Biochemist: The target is an HPt domain-containing protein from Alphaproteobacteria, possibly just one domain of it: MIDWERVRELRGEIGADGFAEVVELFLDEVEAVVMTLGSRPARLEEDLHFLKGSAWNIGFRDFGGMCQQGERLAAAGDGGRVDVAAILDCYGESKAVFMGRLTEFTAAA

The starting design is a minibinder of 66 residues: SPSAAAAEHLKRIFLRLADRSGDPEFRRAIEELIRSVDENGVPQPDDVIADEGLKLYAEYQRRKRQ

Folding the sequences together gives this model.
Amino acid sequence: MIDWERVRELRGEIGADGFAEVVELFLDEVEAVVMTLGSRPARLEEDLHFLKGSAWNIGFRDFGGMCQQGERLAAAGDGGRVDVAAILDCYGESKAVFMGRLTEFTAAA
Amino acid sequence: SPSAAAAEHLKRIFLRLADRSGDPEFRRAIEELIRSVDENGVPQPDDVIADEGLKLYAEYQRRKRQ
């Protein structure tokens, strides 16, 4: 579900002290798109492209894979076949798993 | 490799981090980075901006720890 090796790489690049803040803002931006996913059919491919790139950047491996599959469907004119509900469920699960271990990647207070 | 959408996302994150920091040097550096162009006036590639933005944030964090 989560690519923890990628999470550790990103934390190493940002630094332990800033990691929680970057994650907070990063997920805030992702959720703004997730919350409207599918409500604007003309934007579906673009939104999935954004979510795919953002997902893999932070290590949400499975969510990113689902966004890639959806992006391919939308690009082929099959956007109506995109299972938006399943994508949203995967995001929720990914966030829960990620947040459950986030303190392992942040500086002790 | 990161998509253009992911790099655009990171640009917004760096600007928000700079604003929250209250650090004019960090904000100026991020703004200059986002507007940067190569020798031909072409905007820097998104992965270059993302990598440099992370370095600028890490440098800012080190300054604040002193």
């Amino acid at each position: 579900m989560i690519d923890w090796e990628r999470v550790r790489e990103l934390r190493g690049e940002i630094g332990a002290d800033g990691f929680a803040e970057v994650v907070e803002l990063f997920l805030d931006e992702v959720e703004a798109v997730v919350m409207t996913l599918g409500s604007r059919p003309a934007r579906l491919e673009e939104d999935l492209h954004f979510l795919k790139g953002s997902a893999w950047n932070i290590g949400f491996r499975d969510f990113g894979g689902m966004c890639q599959q959806g992006e391919r469907l939308a690009a082929a004119g099959d956007g109506g076949r995109v299972d938006v509900a399943a994508i949203l469920d995967c995001y929720g699960e990914s966030k829960a798993v990620f947040m459950g271990r986030l303190t392992e990647f942040t500086a002790a207070a | 490799s990161p998509s253009a959408a992911a790099a655009e996302h990171l640009k917004r994150i760096f600007l928000r981090l700079a604003d929250r920091s209250g650090d004019p040097e960090f904000r100026r550096a991020i703004e200059e980075l986002i507007r940067s162009v190569d020798e031909n006036g072409v905007p820097q590639p998104d992965d270059v901006i993302a990598d440099e933005g992370l370095k600028l944030y890490a440098e800012y964090q080190r300054r604040k720890r002193q």

Where do they meet?

Structural biologist: On a mostly helical surface, where the target's hydrophobic Ile14, Val22, Leu25, Phe26 and Phe50 lie among acidic residues such as Glu21, Glu24, Asp28 and Glu29. The binder presents its first and third helices. All structures and binding effects here are computed, not measured.

Biochemist: With that design as the baseline, what does Arg65His do?

Structural biologist: It is predicted to be neutral, so the baseline stays. Arg65, in the binder's third helix, forms a salt bridge with target Asp17, which histidine only grazes. That ion pair apparently adds little.

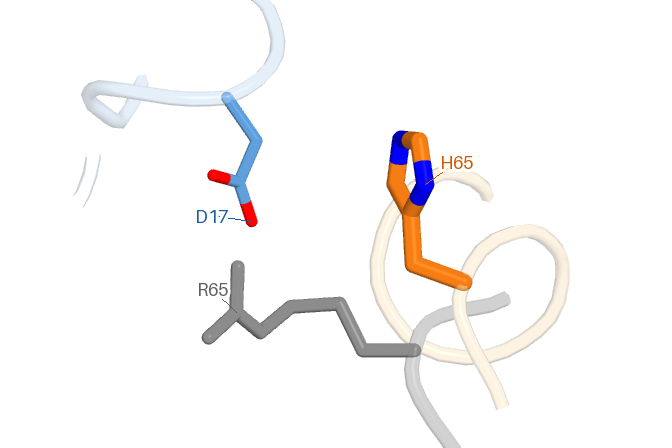
Arg65His near target Asp17, with the old side chain gray, the new one orange and target residues blue. Here and below, any dashes link polar atoms that lie close in one sampled model; the discussion ignores those that don't recur across predictions.

Biochemist: And Gln61Ser, on the same helix?

Structural biologist: The candidate ranks about the same and is not kept. Glutamine brushes target Asp17, Gly18 and Glu21, while serine hydrogen-bonds to the Gly18 backbone. The binder's first helix also gains contacts with target Ser54 and Asn57, without any net predicted benefit.

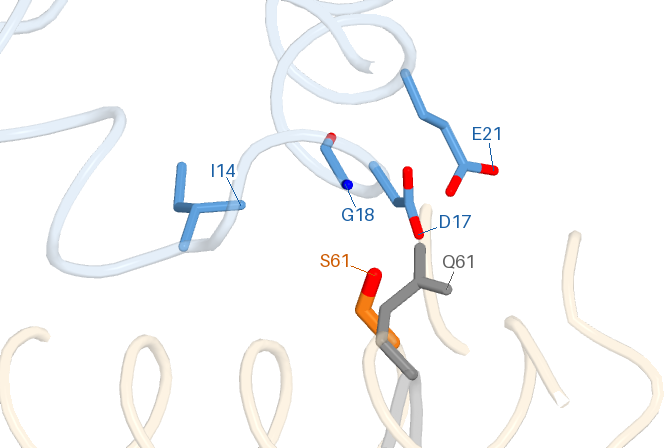
Gln61Ser with target Ile14, Asp17, Gly18 and Glu21.

Biochemist: What about Tyr57Leu?

Structural biologist: That swap is predicted to be deleterious. From the third helix, Tyr57 rests against target Ile14, Gly18 and Val22 and hydrogen-bonds to Glu21. With leucine, the binder cannot be placed reliably. Hydrophobicity alone seems insufficient without tyrosine's reach, ring or hydroxyl.

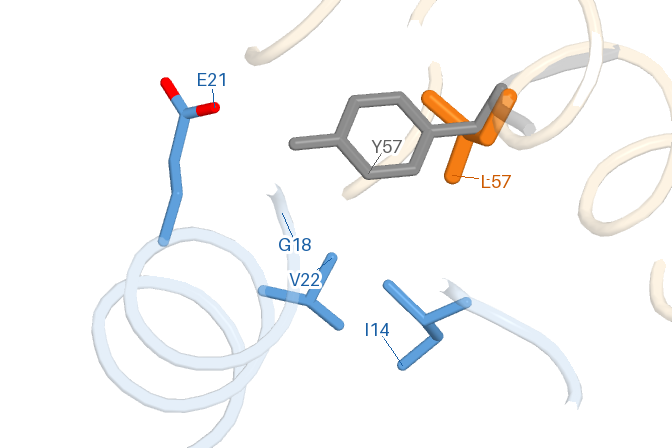
Tyr57Leu laid onto the baseline pose, with target Ile14, Gly18, Glu21 and Val22.

Biochemist: How does Gln61Asn fare?

Structural biologist: It is predicted to be tolerated, leaving the baseline unchanged. The shorter amide only skims target Gly18, whose backbone gains a hydrogen bond from binder Tyr57. Position 61 looks peripheral in this pose.

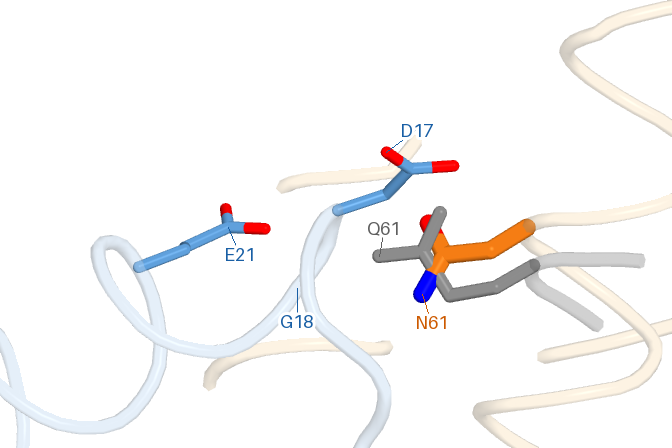
Gln61Asn beside target Asp17, Gly18 and Glu21.

Biochemist: What happens with Arg16Leu, in the first helix?

Structural biologist: It ranks lower. Arg16 lies against target Leu25 and forms salt bridges with Asp28 and Glu29, whereas the leucine candidate has no dependable pose. A shorter, branched side chain may fit this spot poorly; the result does not establish that the charge itself is needed.

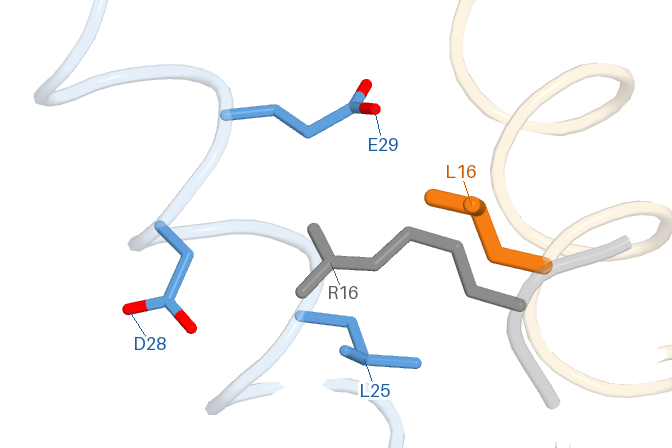
Arg16Leu with target Leu25, Asp28 and Glu29.

Biochemist: And Ala4Pro + Leu17His?

Structural biologist: The pair is computed to be unfavorable, and its placement is uncertain. In the baseline's first helix, Ala4 makes no lasting target contact, while Leu17 meets target Glu21 and Leu25. Proline could disturb the helix, and histidine brings polarity to a largely nonpolar contact. Either might be responsible.

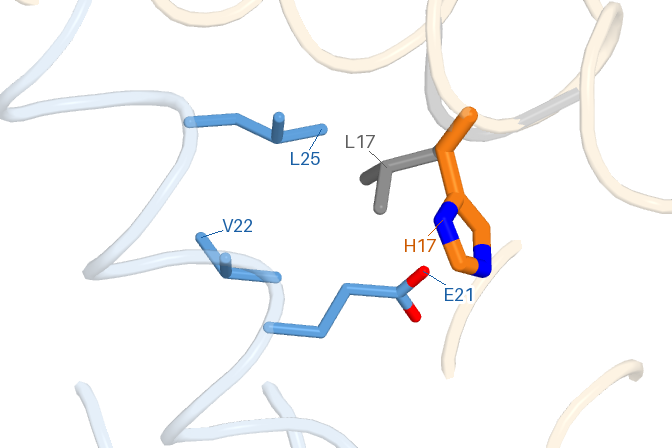
Leu17His laid onto the baseline pose, with target Glu21, Val22 and Leu25.

Biochemist: What does Tyr57Glu do?

Structural biologist: It is predicted to be damaging, and no convincing pose emerges. As with leucine, the ring that covers target Ile14, Gly18 and Val22 is gone. A carboxylate might also repel target Glu21, tyrosine's hydrogen-bond partner.

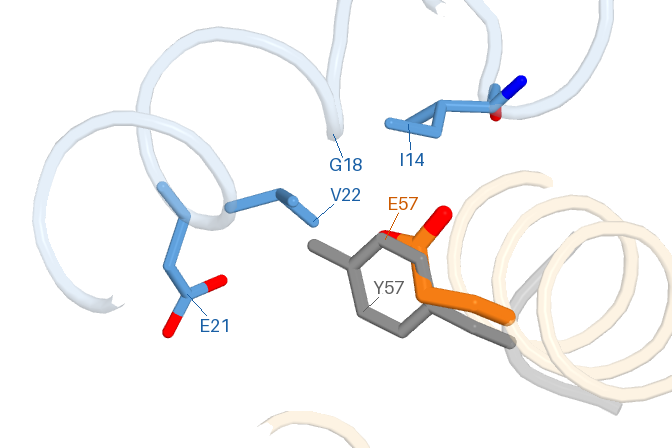
Tyr57Glu with target Ile14, Gly18, Glu21 and Val22.

Biochemist: How about Leu10Gly + Arg12Leu?

Structural biologist: This candidate ranks lower, with no well-defined complex. In the binder's first helix, Leu10 contacts target Phe26 and Arg12 pairs with target Glu29. Glycine removes a hydrophobic side chain and tends to loosen helices, while leucine cannot form the salt bridge. Their effects cannot be separated here.

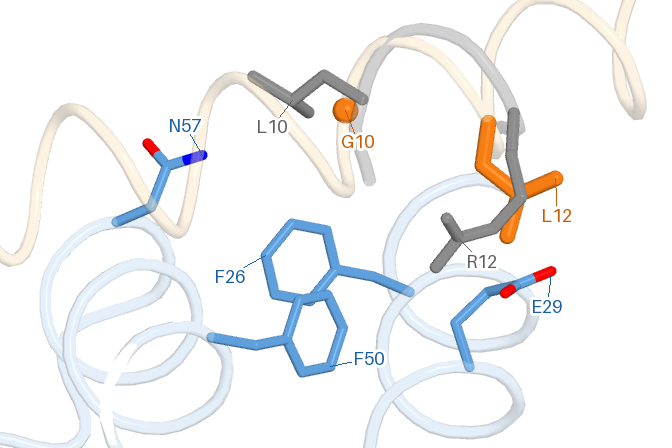
Leu10Gly + Arg12Leu laid onto the baseline pose, with target Phe26, Glu29, Phe50 and Asn57.

Biochemist: And Arg16Ala + Leu54Gln?

Structural biologist: Together they are predicted to be deleterious, so the starting design remains the baseline. Alanine lacks arginine's reach toward target Leu25, Asp28 and Glu29. Glutamine puts a polar group where Leu54, in the third helix, meets target Glu13 and Ile14. Either could hurt, but the pose is too uncertain to show how.

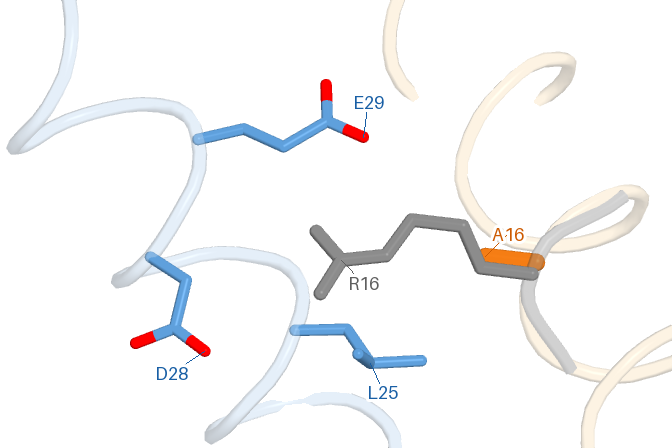
Arg16Ala with target Leu25, Asp28 and Glu29.

Biochemist: What comes of Ala6Tyr + Pro45Ala?

Structural biologist: It ranks far higher and becomes the baseline. Ala6, in the first helix, hardly reaches target Gly53. Tyrosine lies against target His49, Phe50 and Gly53, hydrogen-bonding to Asn57 and the backbones of Gly53 and Ser54. The pose shifts: binder Pro2 now meets target Glu45, Glu46 and His49, while binder His9 loses contacts with Phe26, Glu29 and Ser54.

Position 45 has no persistent target contact before or after, but replacing proline could alter how the third helix sits. Neither swap can take the credit alone.

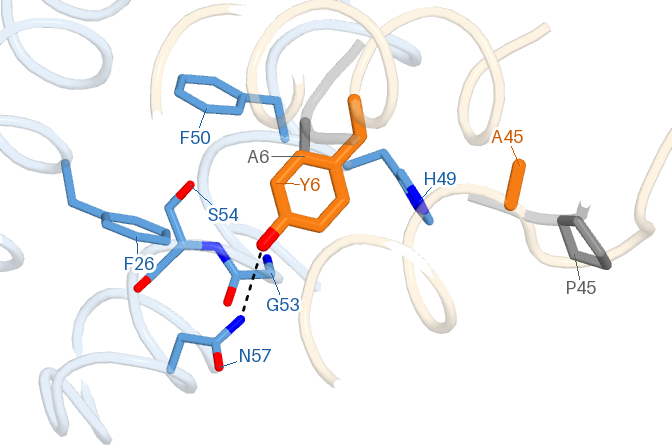
Ala6Tyr + Pro45Ala, with the old binder laid onto the new pose, near target Phe26, His49, Phe50, Gly53, Ser54 and Asn57.

Biochemist: From there, what does Tyr6Leu + Arg65Ile do?

Structural biologist: It is predicted to be strongly damaging. Of tyrosine's partners, leucine keeps only target Phe50. Isoleucine loses the hydrogen bond that Arg65 now makes to the backbone of target Ile14. Binder Pro2 also parts from target Glu45, and binder Leu54 from target Val22. With losses on both helices, the cause could be either swap or their combination.

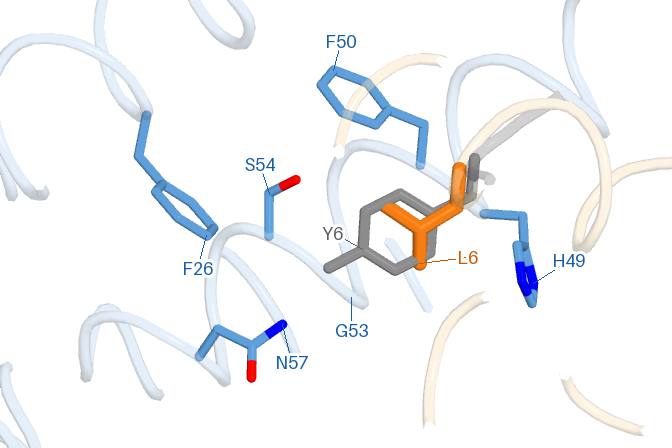
Tyr6Leu with target Phe26, His49, Phe50, Gly53, Ser54 and Asn57.

Biochemist: And Ile13Leu?

Structural biologist: It ranks far lower. Ile13, in the first helix, sits against target Phe26 and Glu29, whereas leucine meets Leu25 and Phe26. Binder Ala5 loses target Glu46, and binder Tyr6 loses its hydrogen bonds to Gly53 and Asn57. The side chains are isomers, so shape probably matters: moving the branch may change how the whole helix settles.

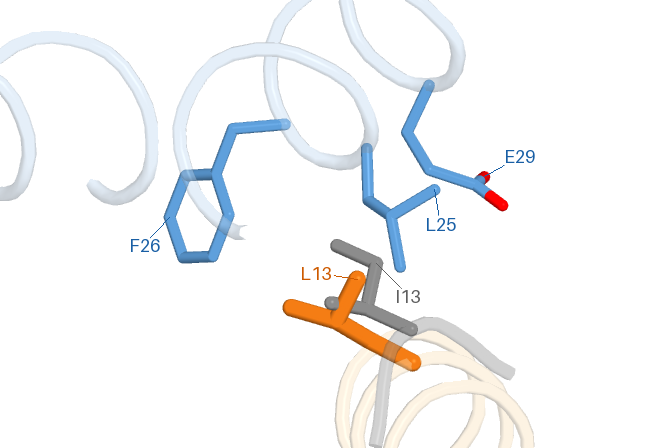
Ile13Leu with target Leu25, Phe26 and Glu29.

Biochemist: What about Leu17Lys + Arg20Lys?

Structural biologist: That is computed to be highly unfavorable, with no trustworthy pose. Binder Leu17 covers target Glu21, Val22 and Leu25. A turn along, Arg20 touches Leu25 and forms salt bridges with target Glu21 and Glu24. Lysine at 17 may bury a charge against hydrophobic residues, while at 20 it keeps the charge but lacks arginine's broad hydrogen-bonding group. Both could contribute.

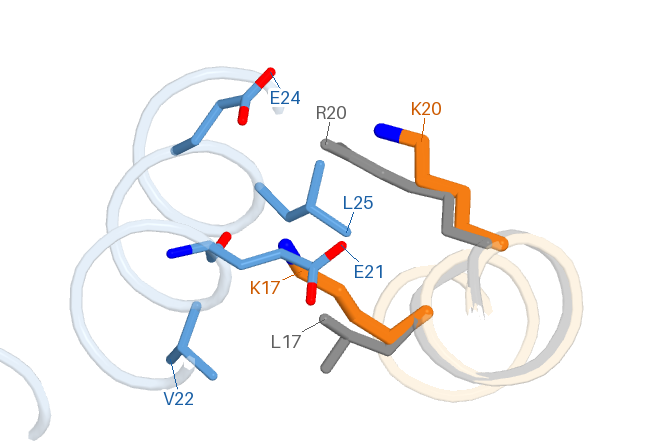
Leu17Lys + Arg20Lys laid onto the baseline pose, with target Glu21, Val22, Glu24 and Leu25.

Biochemist: How does Leu10Met + Leu17Met fare?

Structural biologist: It is predicted to be beneficial, and both swaps enter the baseline. Binder Met10 keeps target Phe26 and adds Phe50 and Ser54. Met17 keeps target Val22 and Leu25 and trades Glu21 for Phe26. Flexible, unbranched methionines plausibly follow this aromatic patch more closely, though neither is tested alone.

Elsewhere, binder His9 gains target Glu29 and binder Ala58 gains target Ile14, while Tyr6 loses its hydrogen bonds to the target backbone.

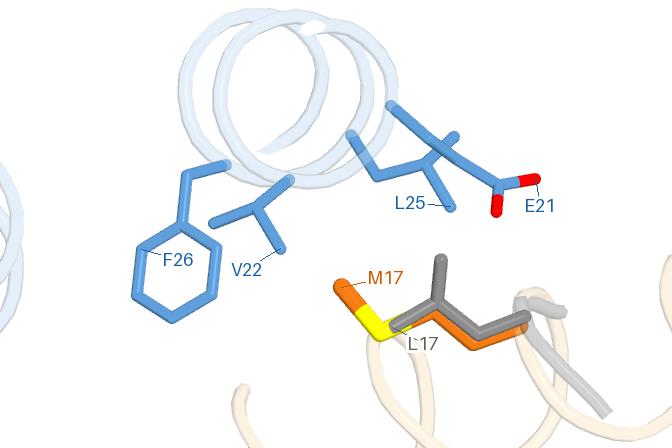
Leu17Met with target Glu21, Val22, Leu25 and Phe26.

Biochemist: And Arg16Met?

Structural biologist: The swap is predicted to be neutral and is not carried forward. Methionine preserves the contact with target Leu25 but gives up the salt bridge to Asp28. A long, flexible chain may therefore matter more than charge, although leucine and alanine appear on a different baseline, which limits the comparison.

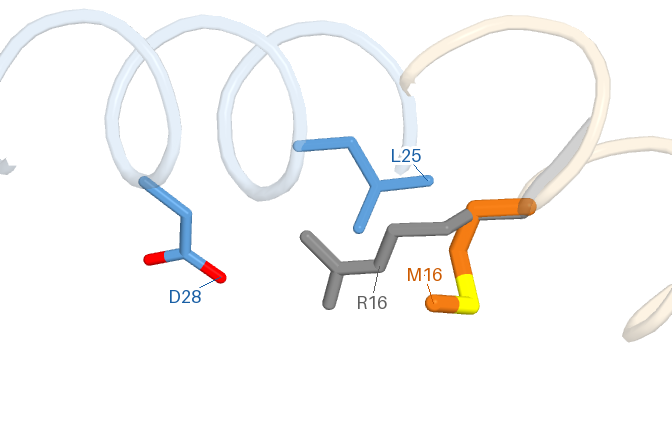
Arg16Met beside target Leu25 and Asp28.

Biochemist: What does Tyr6Ala do?

Structural biologist: It is predicted to be advantageous, giving a new baseline. Alanine retains target Phe50 but gives up His49, Gly53 and the hydrogen bond to Asn57. Binder Phe14 gains target Phe26, and binder Gln61 gains target Ile14. Meanwhile, binder Ser1, Met10 and Ala58 lose target Glu46, Ser54 and Ile14, respectively.

These contacts do not clearly explain the gain. Tyrosine is dispensable alongside the methionines, which hints that Pro45Ala contributes to the earlier jump, without proving it.

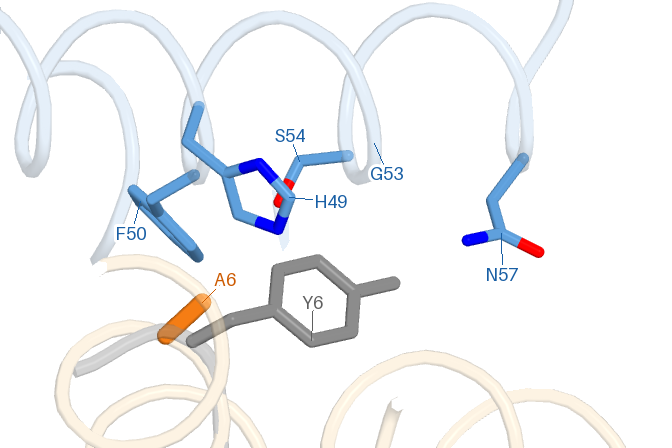
Tyr6Ala with target His49, Phe50, Gly53, Ser54 and Asn57.

Biochemist: How about Ala5Ser + Arg12Lys?

Structural biologist: It is predicted to be tolerated, and the baseline stands. Serine keeps alanine's contact with target Glu46 and adds a hydrogen bond to target Arg43. Lysine preserves the packing and salt bridge with target Glu29, and binder Ile13 gains target Phe50. Either positive side chain seems adequate at position 12.

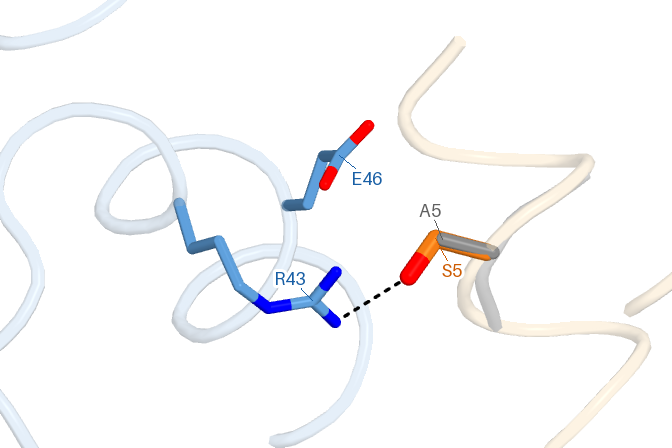
Ala5Ser beside target Arg43 and Glu46.

Biochemist: Which design is best overall?

Structural biologist: The one carrying Leu10Met + Leu17Met + Pro45Ala, with position 6 back to alanine. It ranks far higher than the start, and its interface is predicted with confidence. Its sequence is: SPSAAAAEHMKRIFLRMADRSGDPEFRRAIEELIRSVDENGVPQADDVIADEGLKLYAEYQRRKRQ

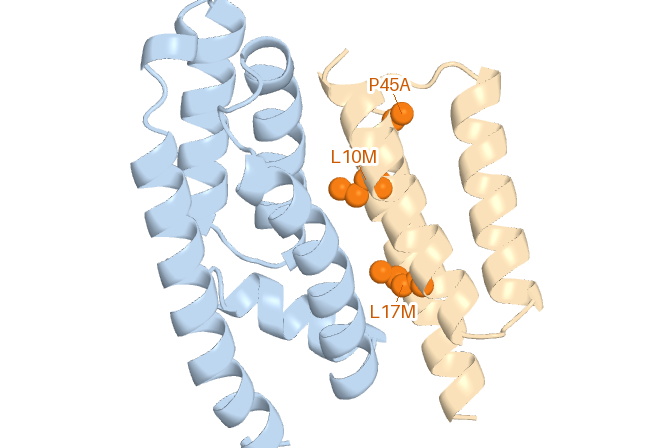
The whole final complex, with the target pale blue, the binder pale orange and side chains that differ from the start as orange spheres.

Biochemist: So what does this target want from a binder?

Structural biologist: The predictions favor a first helix with a closely fitted hydrophobic face. Binder Met10, Ile13, Phe14 and Met17 surround target Phe26, with the methionines extending to Phe50, Val22 and Leu25. Alanine suffices at binder position 6.

Along the acidic border, they favor a positive residue at binder position 12 for target Glu29, and keeping Arg20 for target Glu21 and Glu24, though both readings rest on paired swaps. Position 16 accepts arginine or methionine against target Leu25. On the third helix, they favor Tyr57 for its packing and its hydrogen bond to target Glu21, probably supported by Leu54 and Ala45. Position 61 tolerates smaller polar residues in the starting pose.

The predictions argue against leucine at 13 or 16, against leucine or glutamate at 57 and, less certainly, against polar residues at 17 or 54 and helix-breaking swaps in the first helix. Throughout, they appear to reward fit on the hydrophobic patch more than extra hydrogen bonds at its edge.